Researcher: The target is a bacterial YHS domain-containing protein, or possibly one domain of it, and the starting design is a 70-residue minibinder.

Target sequence: MGCASLQAKDSPQSSAELSTDPVPPAIAVSSNKADESQIANVKEPIFAENGVAIRGADPVAYFQVGQPVQGNKQFTHNWMGVNWWFSSAKNRDLFSASPEQYAPQYGGFCAFAVANGYTAPIVPEAWSIVGGRLYLNFSLRIRDRWERDIPGNIARANKNWPAAAANFRG

Starting binder: MLIPEELYRLLEKLVKKKFPAEVYIDENGFLNVKAKDEETKYKVLEALVDLFINNGLPESQIEFIKKLLK

What is the site like?

Modeller: It spans loops and helices, with the target's aromatic F112, Y118, F138 and W161 alongside charged residues such as E44, R55 and R141. All structures and binding outcomes here are computed, not measured. Each mutant is made from the best design so far, the incumbent, and compared with it.

Researcher: After F30Y, in its second strand, does the binder attach better?

Modeller: No, it is predicted to attach less well. The binder's F30 lies against target V114, G117, Y118, T119, W161 and P162. Tyrosine adds just a hydroxyl, which may be hard to bury there, though the mutant has no reliable pose to show this.

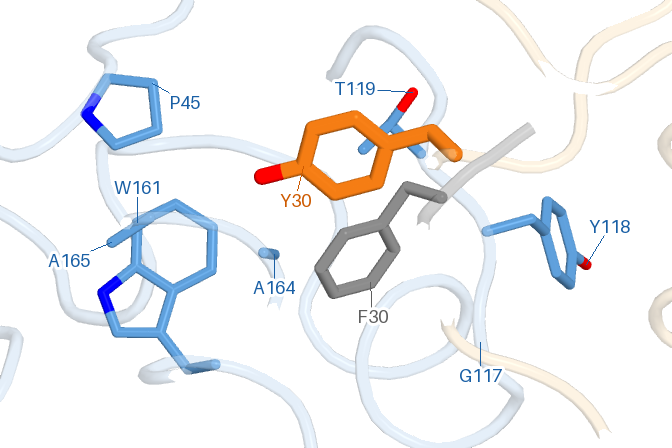
F30Y near target G117, Y118, T119 and W161, with the old side chain gray, the new one orange and target residues blue. Throughout, dashed lines are the polar contacts of just the one model drawn; a bond that most other predictions lack is treated as absent in the text.

Researcher: Should I worry about binding with Y42R, in the second helix?

Modeller: No, predicted binding stays about level, so the incumbent stands. Tyrosine rests against target R55 and P121, whereas arginine brings a positive charge close to R55. That looks unfavorable, and the contacts don't explain why it is tolerated.

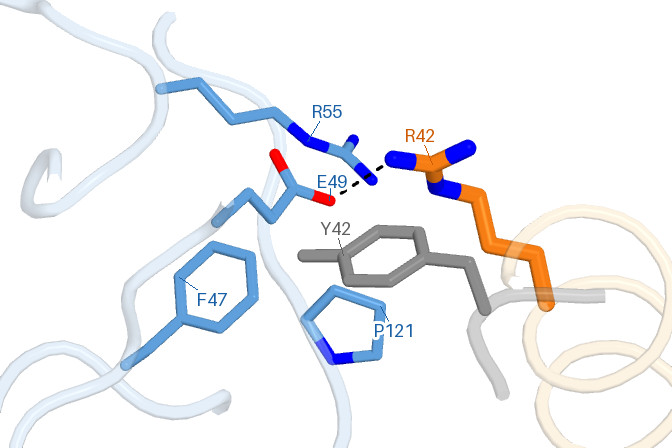
Y42R beside target E49, R55 and P121.

Researcher: Tell me what F30T does to affinity.

Modeller: It lowers predicted affinity, and the binder cannot be placed with confidence. Threonine suits a strand, but it is probably too small and polar to replace a ring reaching from target V114 to W161.

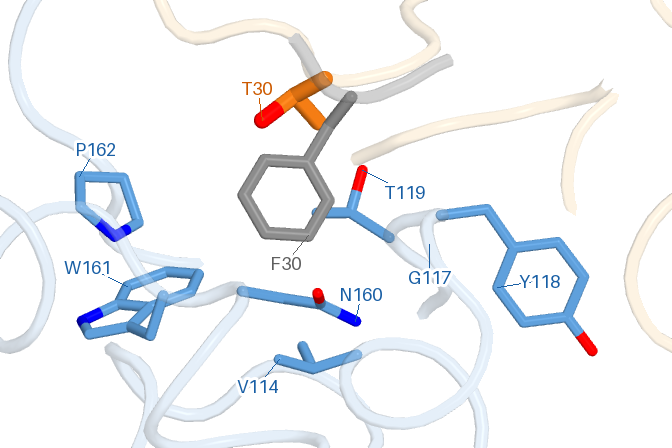
F30T laid onto the earlier pose, near target V114, Y118 and W161.

Researcher: Does F64A, in the third helix, tend to improve or spoil binding?

Modeller: It improves modelled binding, and this mutant becomes the incumbent. Neither side chain keeps a steady contact with the target, but binder F52 now reaches target N116. Removing the bulky ring may let the binder's helices settle differently, an indirect effect.

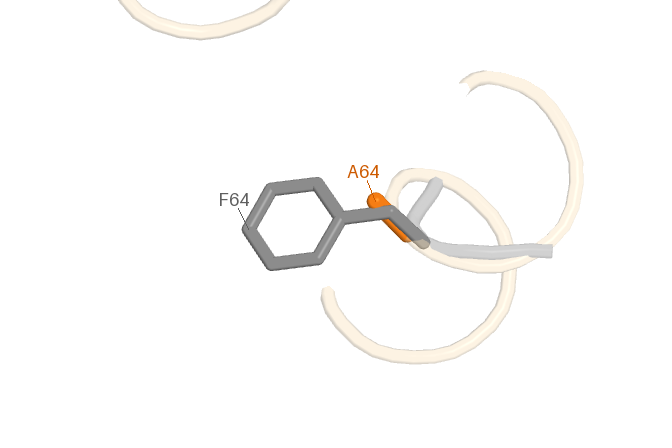
F64A, with the old binder laid onto the new pose and no target residue close enough to draw.

Researcher: Is I3R, in the N-terminal loop, worth pursuing?

Modeller: No, it is expected to bind worse. Isoleucine sits against target G117, where the lack of a side chain exposes the backbone. A long, charged arginine may suit that close approach poorly, although its pose is too uncertain to tell.

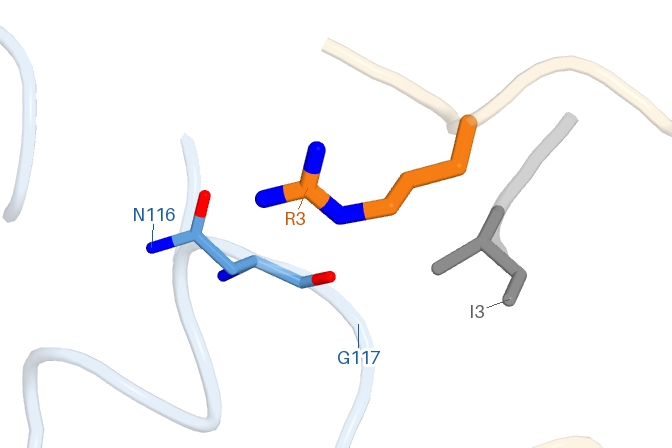
I3R laid onto the earlier pose, beside target N116 and G117.

Researcher: Does the binder attach better after N32K/V49F, in the second strand and second helix?

Modeller: Yes, far better in the prediction, and both changes carry forward. Binder V49 touches only target Y118 and I142; phenylalanine keeps those and adds C110, F112, A113, A120 and F138, apparently filling a hydrophobic pocket. Binder N32 only grazes target T119, while lysine hydrogen-bonds to it and forms a salt bridge with target E44. Binder E27 and L48 also gain contacts with target K43 and Y118, respectively. This mutant alone cannot divide the credit between the changes.

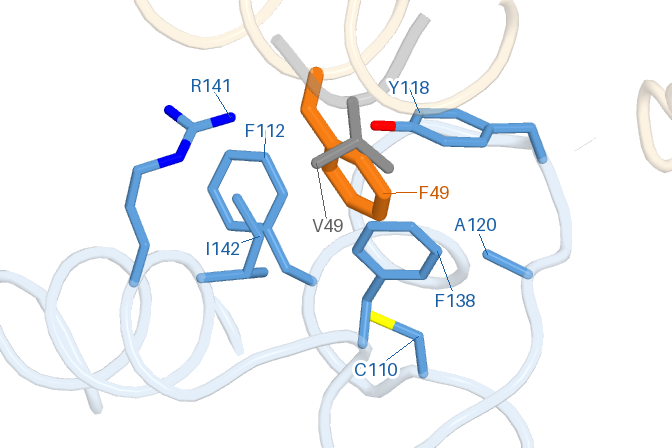
V49F among target C110, F112, Y118, A120, F138 and I142.

Researcher: Should I worry about binding with F49W?

Modeller: Yes, binding is predicted to worsen greatly, so F49 stays. Tryptophan still meets target F112, A113, F138 and I142 but loses C110, Y118 and A120, and binder I53 comes away from target F112. The double ring is probably too large to seat fully in the pocket.

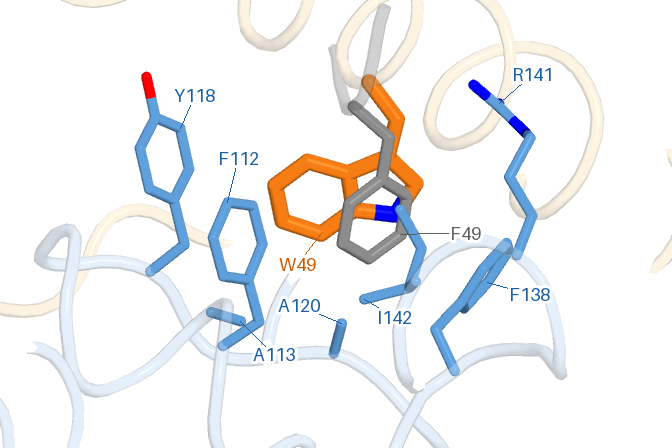
F49W among target F112, A113, F138 and I142.

Researcher: What does F52I, in the second helix, do to affinity?

Modeller: It raises computed affinity, giving a new incumbent. Isoleucine keeps phenylalanine's contacts with target N116 and Y118 and adds F112, although binder F49 loses touch with Y118. A compact, branched side chain may fit between the target's rings more easily than another ring does.

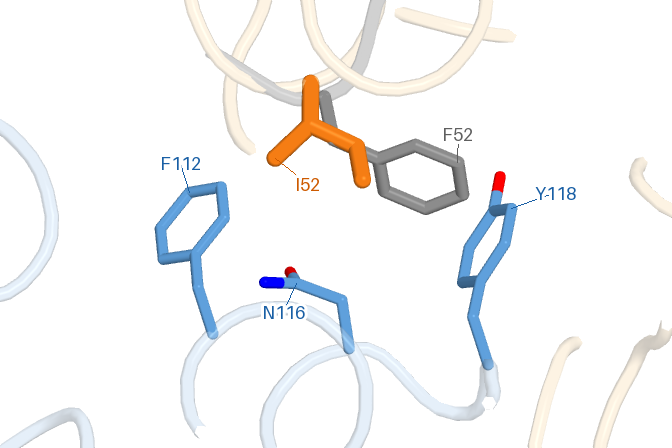
F52I beside target F112, N116 and Y118.

Researcher: Does the loop change E27Q improve or spoil binding?

Modeller: Neither, by the prediction, and E27 stays. Glutamate and glutamine both lie against target K43, which suggests that the negative charge contributes little despite the neighboring lysine.

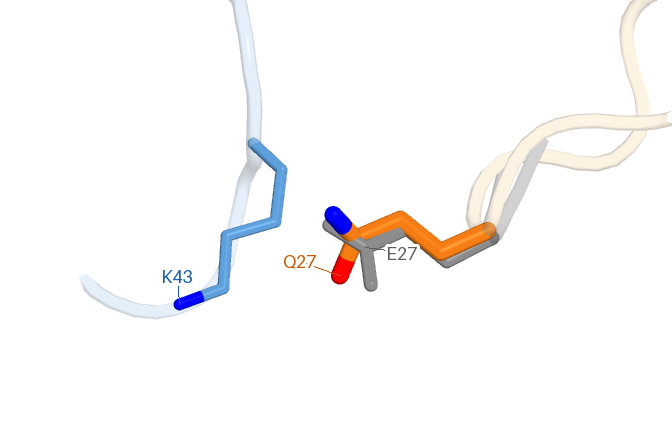
E27Q next to target K43.

Researcher: Is N28Y/K41M, in that loop and the second helix, worth pursuing?

Modeller: Not for binding, which is predicted to be about unchanged. Binder N28 merely brushes the target, whereas tyrosine contacts target V42 and P45 and hydrogen-bonds to the K43 backbone. Binder position 41 hardly reaches target P121 either way. A salt bridge forms between binder E38 and target R55, but the one between binder K32 and target E44 disappears, so gains and losses may cancel.

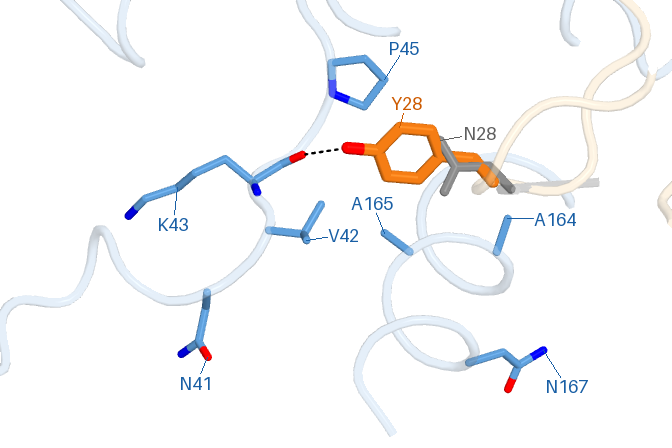
N28Y near target V42, K43 and P45.

Researcher: After L31V/L45I, in the second strand and second helix, does the binder attach better?

Modeller: No, modelled attachment is about as before, and both leucines stay. Binder residue 31 still touches target Y118 and forms backbone-to-backbone hydrogen bonds with G117 and T119, which need no particular side chain. Binder residue 45 still covers target A120, P121 and F138. Elsewhere, binder L11 gains target Y118, while binder I3 and F49 lose target G117 and A120, respectively.

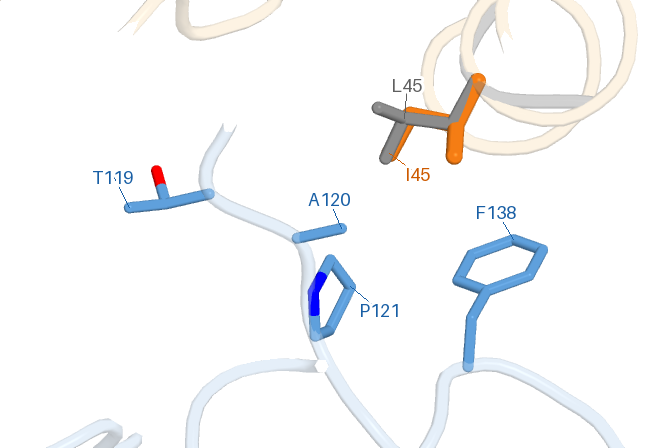
L45I against target A120, P121 and F138.

Researcher: Is K32N/L57T any cause for concern about binding?

Modeller: No, it seems to leave predicted binding alone, and the incumbent remains. Returning to asparagine gives up the salt bridge with target E44 but keeps the hydrogen bond to T119. Binder position 57, in a loop, makes no lasting target contact with either side chain. The bridge thus looks dispensable, which points to V49F as the likelier source of the earlier gain.

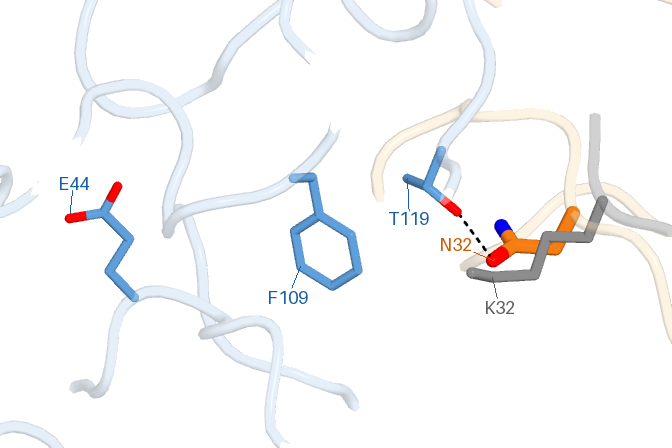
K32N near target E44, F109 and T119.

Researcher: Tell me what I52T does to affinity.

Modeller: It leaves expected affinity about unchanged, so I52 stays. Threonine still touches target F112 and N116, and hydrogen-bonds to Y118 where isoleucine packs against it. Binder F49 regains target Y118, while binder L2 loses target G117. Both side chains branch at the beta carbon, so compact shape may matter more here than hydrophobicity.

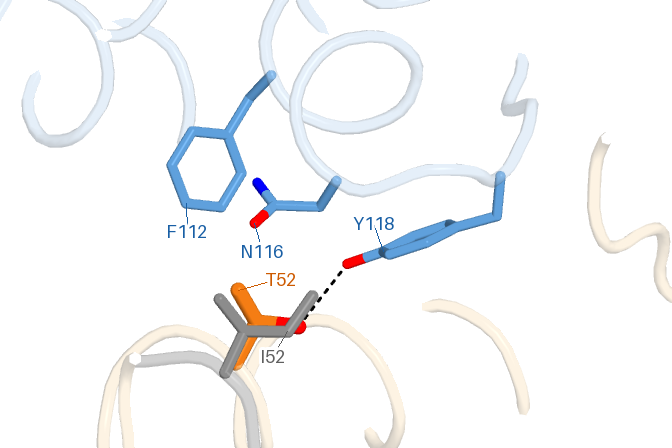
I52T beside target F112, N116 and Y118.

Researcher: Does F30K/Y42K tend to improve or spoil binding?

Modeller: It is predicted to spoil it badly, leaving no dependable pose. In the incumbent, F30 covers target V114, G117, Y118, T119, N160 and W161, while binder Y42 hydrogen-bonds to target R55 and leans on P121 and F138. Lysines replace both rings with flexible, charged chains. The earlier single changes make losing F30 the likelier cause, but this pair doesn't separate them.

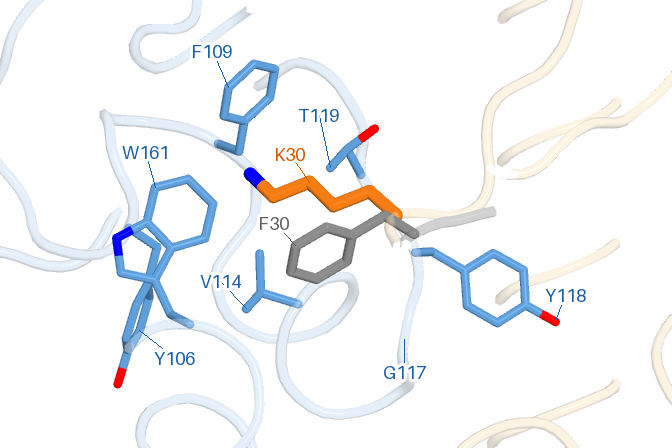
F30K laid onto the earlier pose, near target V114, Y118 and W161.

Researcher: Is L31M worth pursuing?

Modeller: Not for binding; the prediction is much the same, and the change is set aside. Methionine preserves the backbone hydrogen bonds to target G117 and T119 and the contact with Y118. Binder I3 gains target Y118, while binder L2 and F49 lose target G117 and A120, respectively. Again, this position seems to work mainly through its backbone.

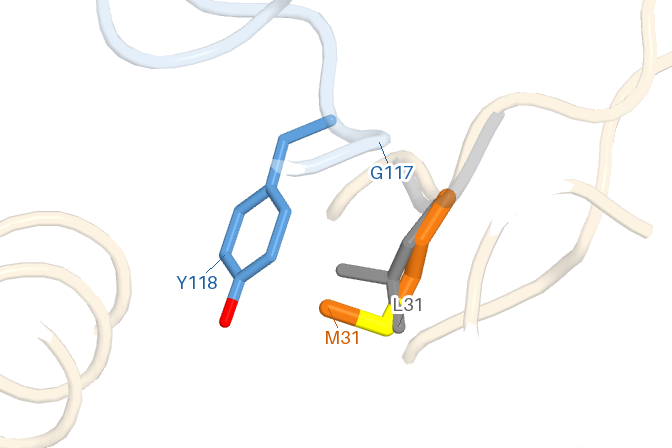
L31M alongside target G117 and Y118.

Researcher: Does the binder attach better after N28L?

Modeller: No, it is expected to attach about as before, so N28 stays. Leucine reaches target P45, where asparagine only skims the nearby surface, but binder K32 loses its salt bridge with target E44. As with tyrosine, extra contact from this loop brings no clear net benefit.

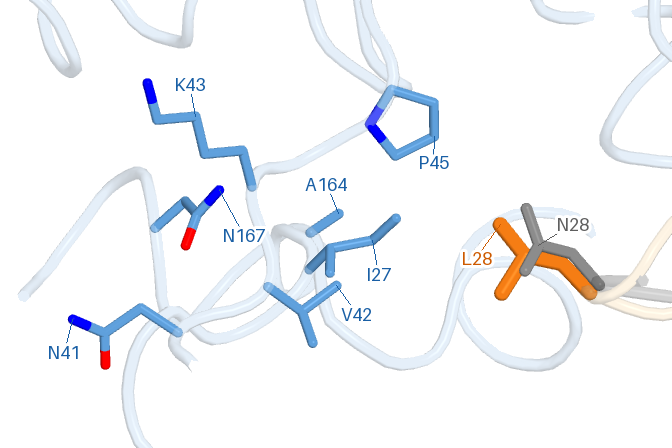
N28L near target V42, K43 and P45.

Researcher: Should I worry about binding with L45N/Q61N, in the second and third helices?

Modeller: Yes, predicted binding is far worse, and the binder takes a different pose. Leucine covers target A120, P121 and F138, whereas asparagine scarcely reaches F138. Binder position 61 only grazes target Y118 before and after. Putting a polar amide on a nonpolar patch is the more plausible cause, though neither change appears alone.

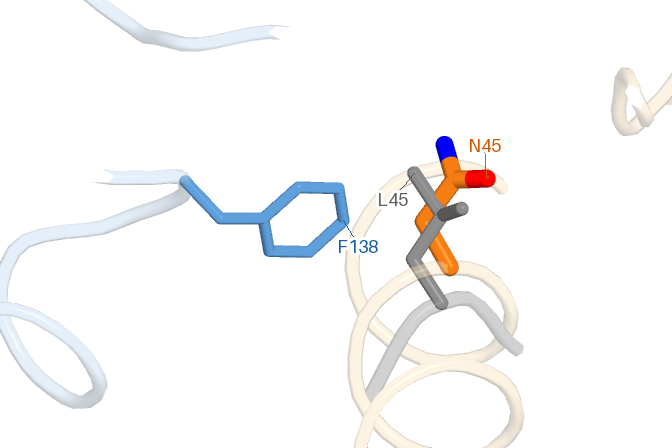
L45N near target F138, with the old binder laid onto the new pose.

Researcher: Which design is best overall?

Modeller: The incumbent carrying N32K/V49F/F52I/F64A. It is predicted to bind far better than the start, and its interface is modelled with confidence.

Its sequence: MLIPEELYRLLEKLVKKKFPAEVYIDENGFLKVKAKDEETKYKVLEALFDLIINNGLPESQIEAIKKLLK

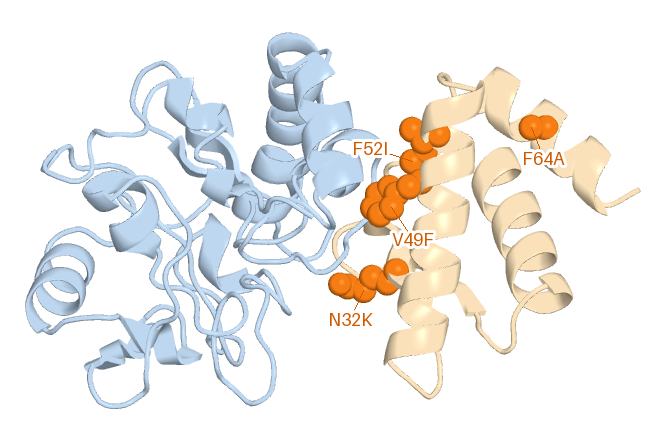
The whole final complex, with the target pale blue, the binder pale orange and side chains that differ from the start as orange spheres.

Researcher: What does this target want from a binder?

Modeller: The predictions favor a helix with well-sized nonpolar side chains, plus a strand whose backbone pairs with target G117 and T119 through binder position 31. On the strand, they favor phenylalanine at 30, against target V114 and W161. On the helix, they favor phenylalanine at 49 in the pocket around target F112, F138 and I142, leucine or isoleucine at 45 over target A120 and P121, and compact isoleucine or threonine at 52. Away from the interface, alanine at binder position 64 fares better than phenylalanine.

Binder positions 27, 28, 31 and 32 tolerate the alternatives tried, and 42 accepts arginine. The predictions argue against tryptophan at binder position 49, arginine at 3, added polarity at 30, even a single hydroxyl, and probably a polar side chain at 45.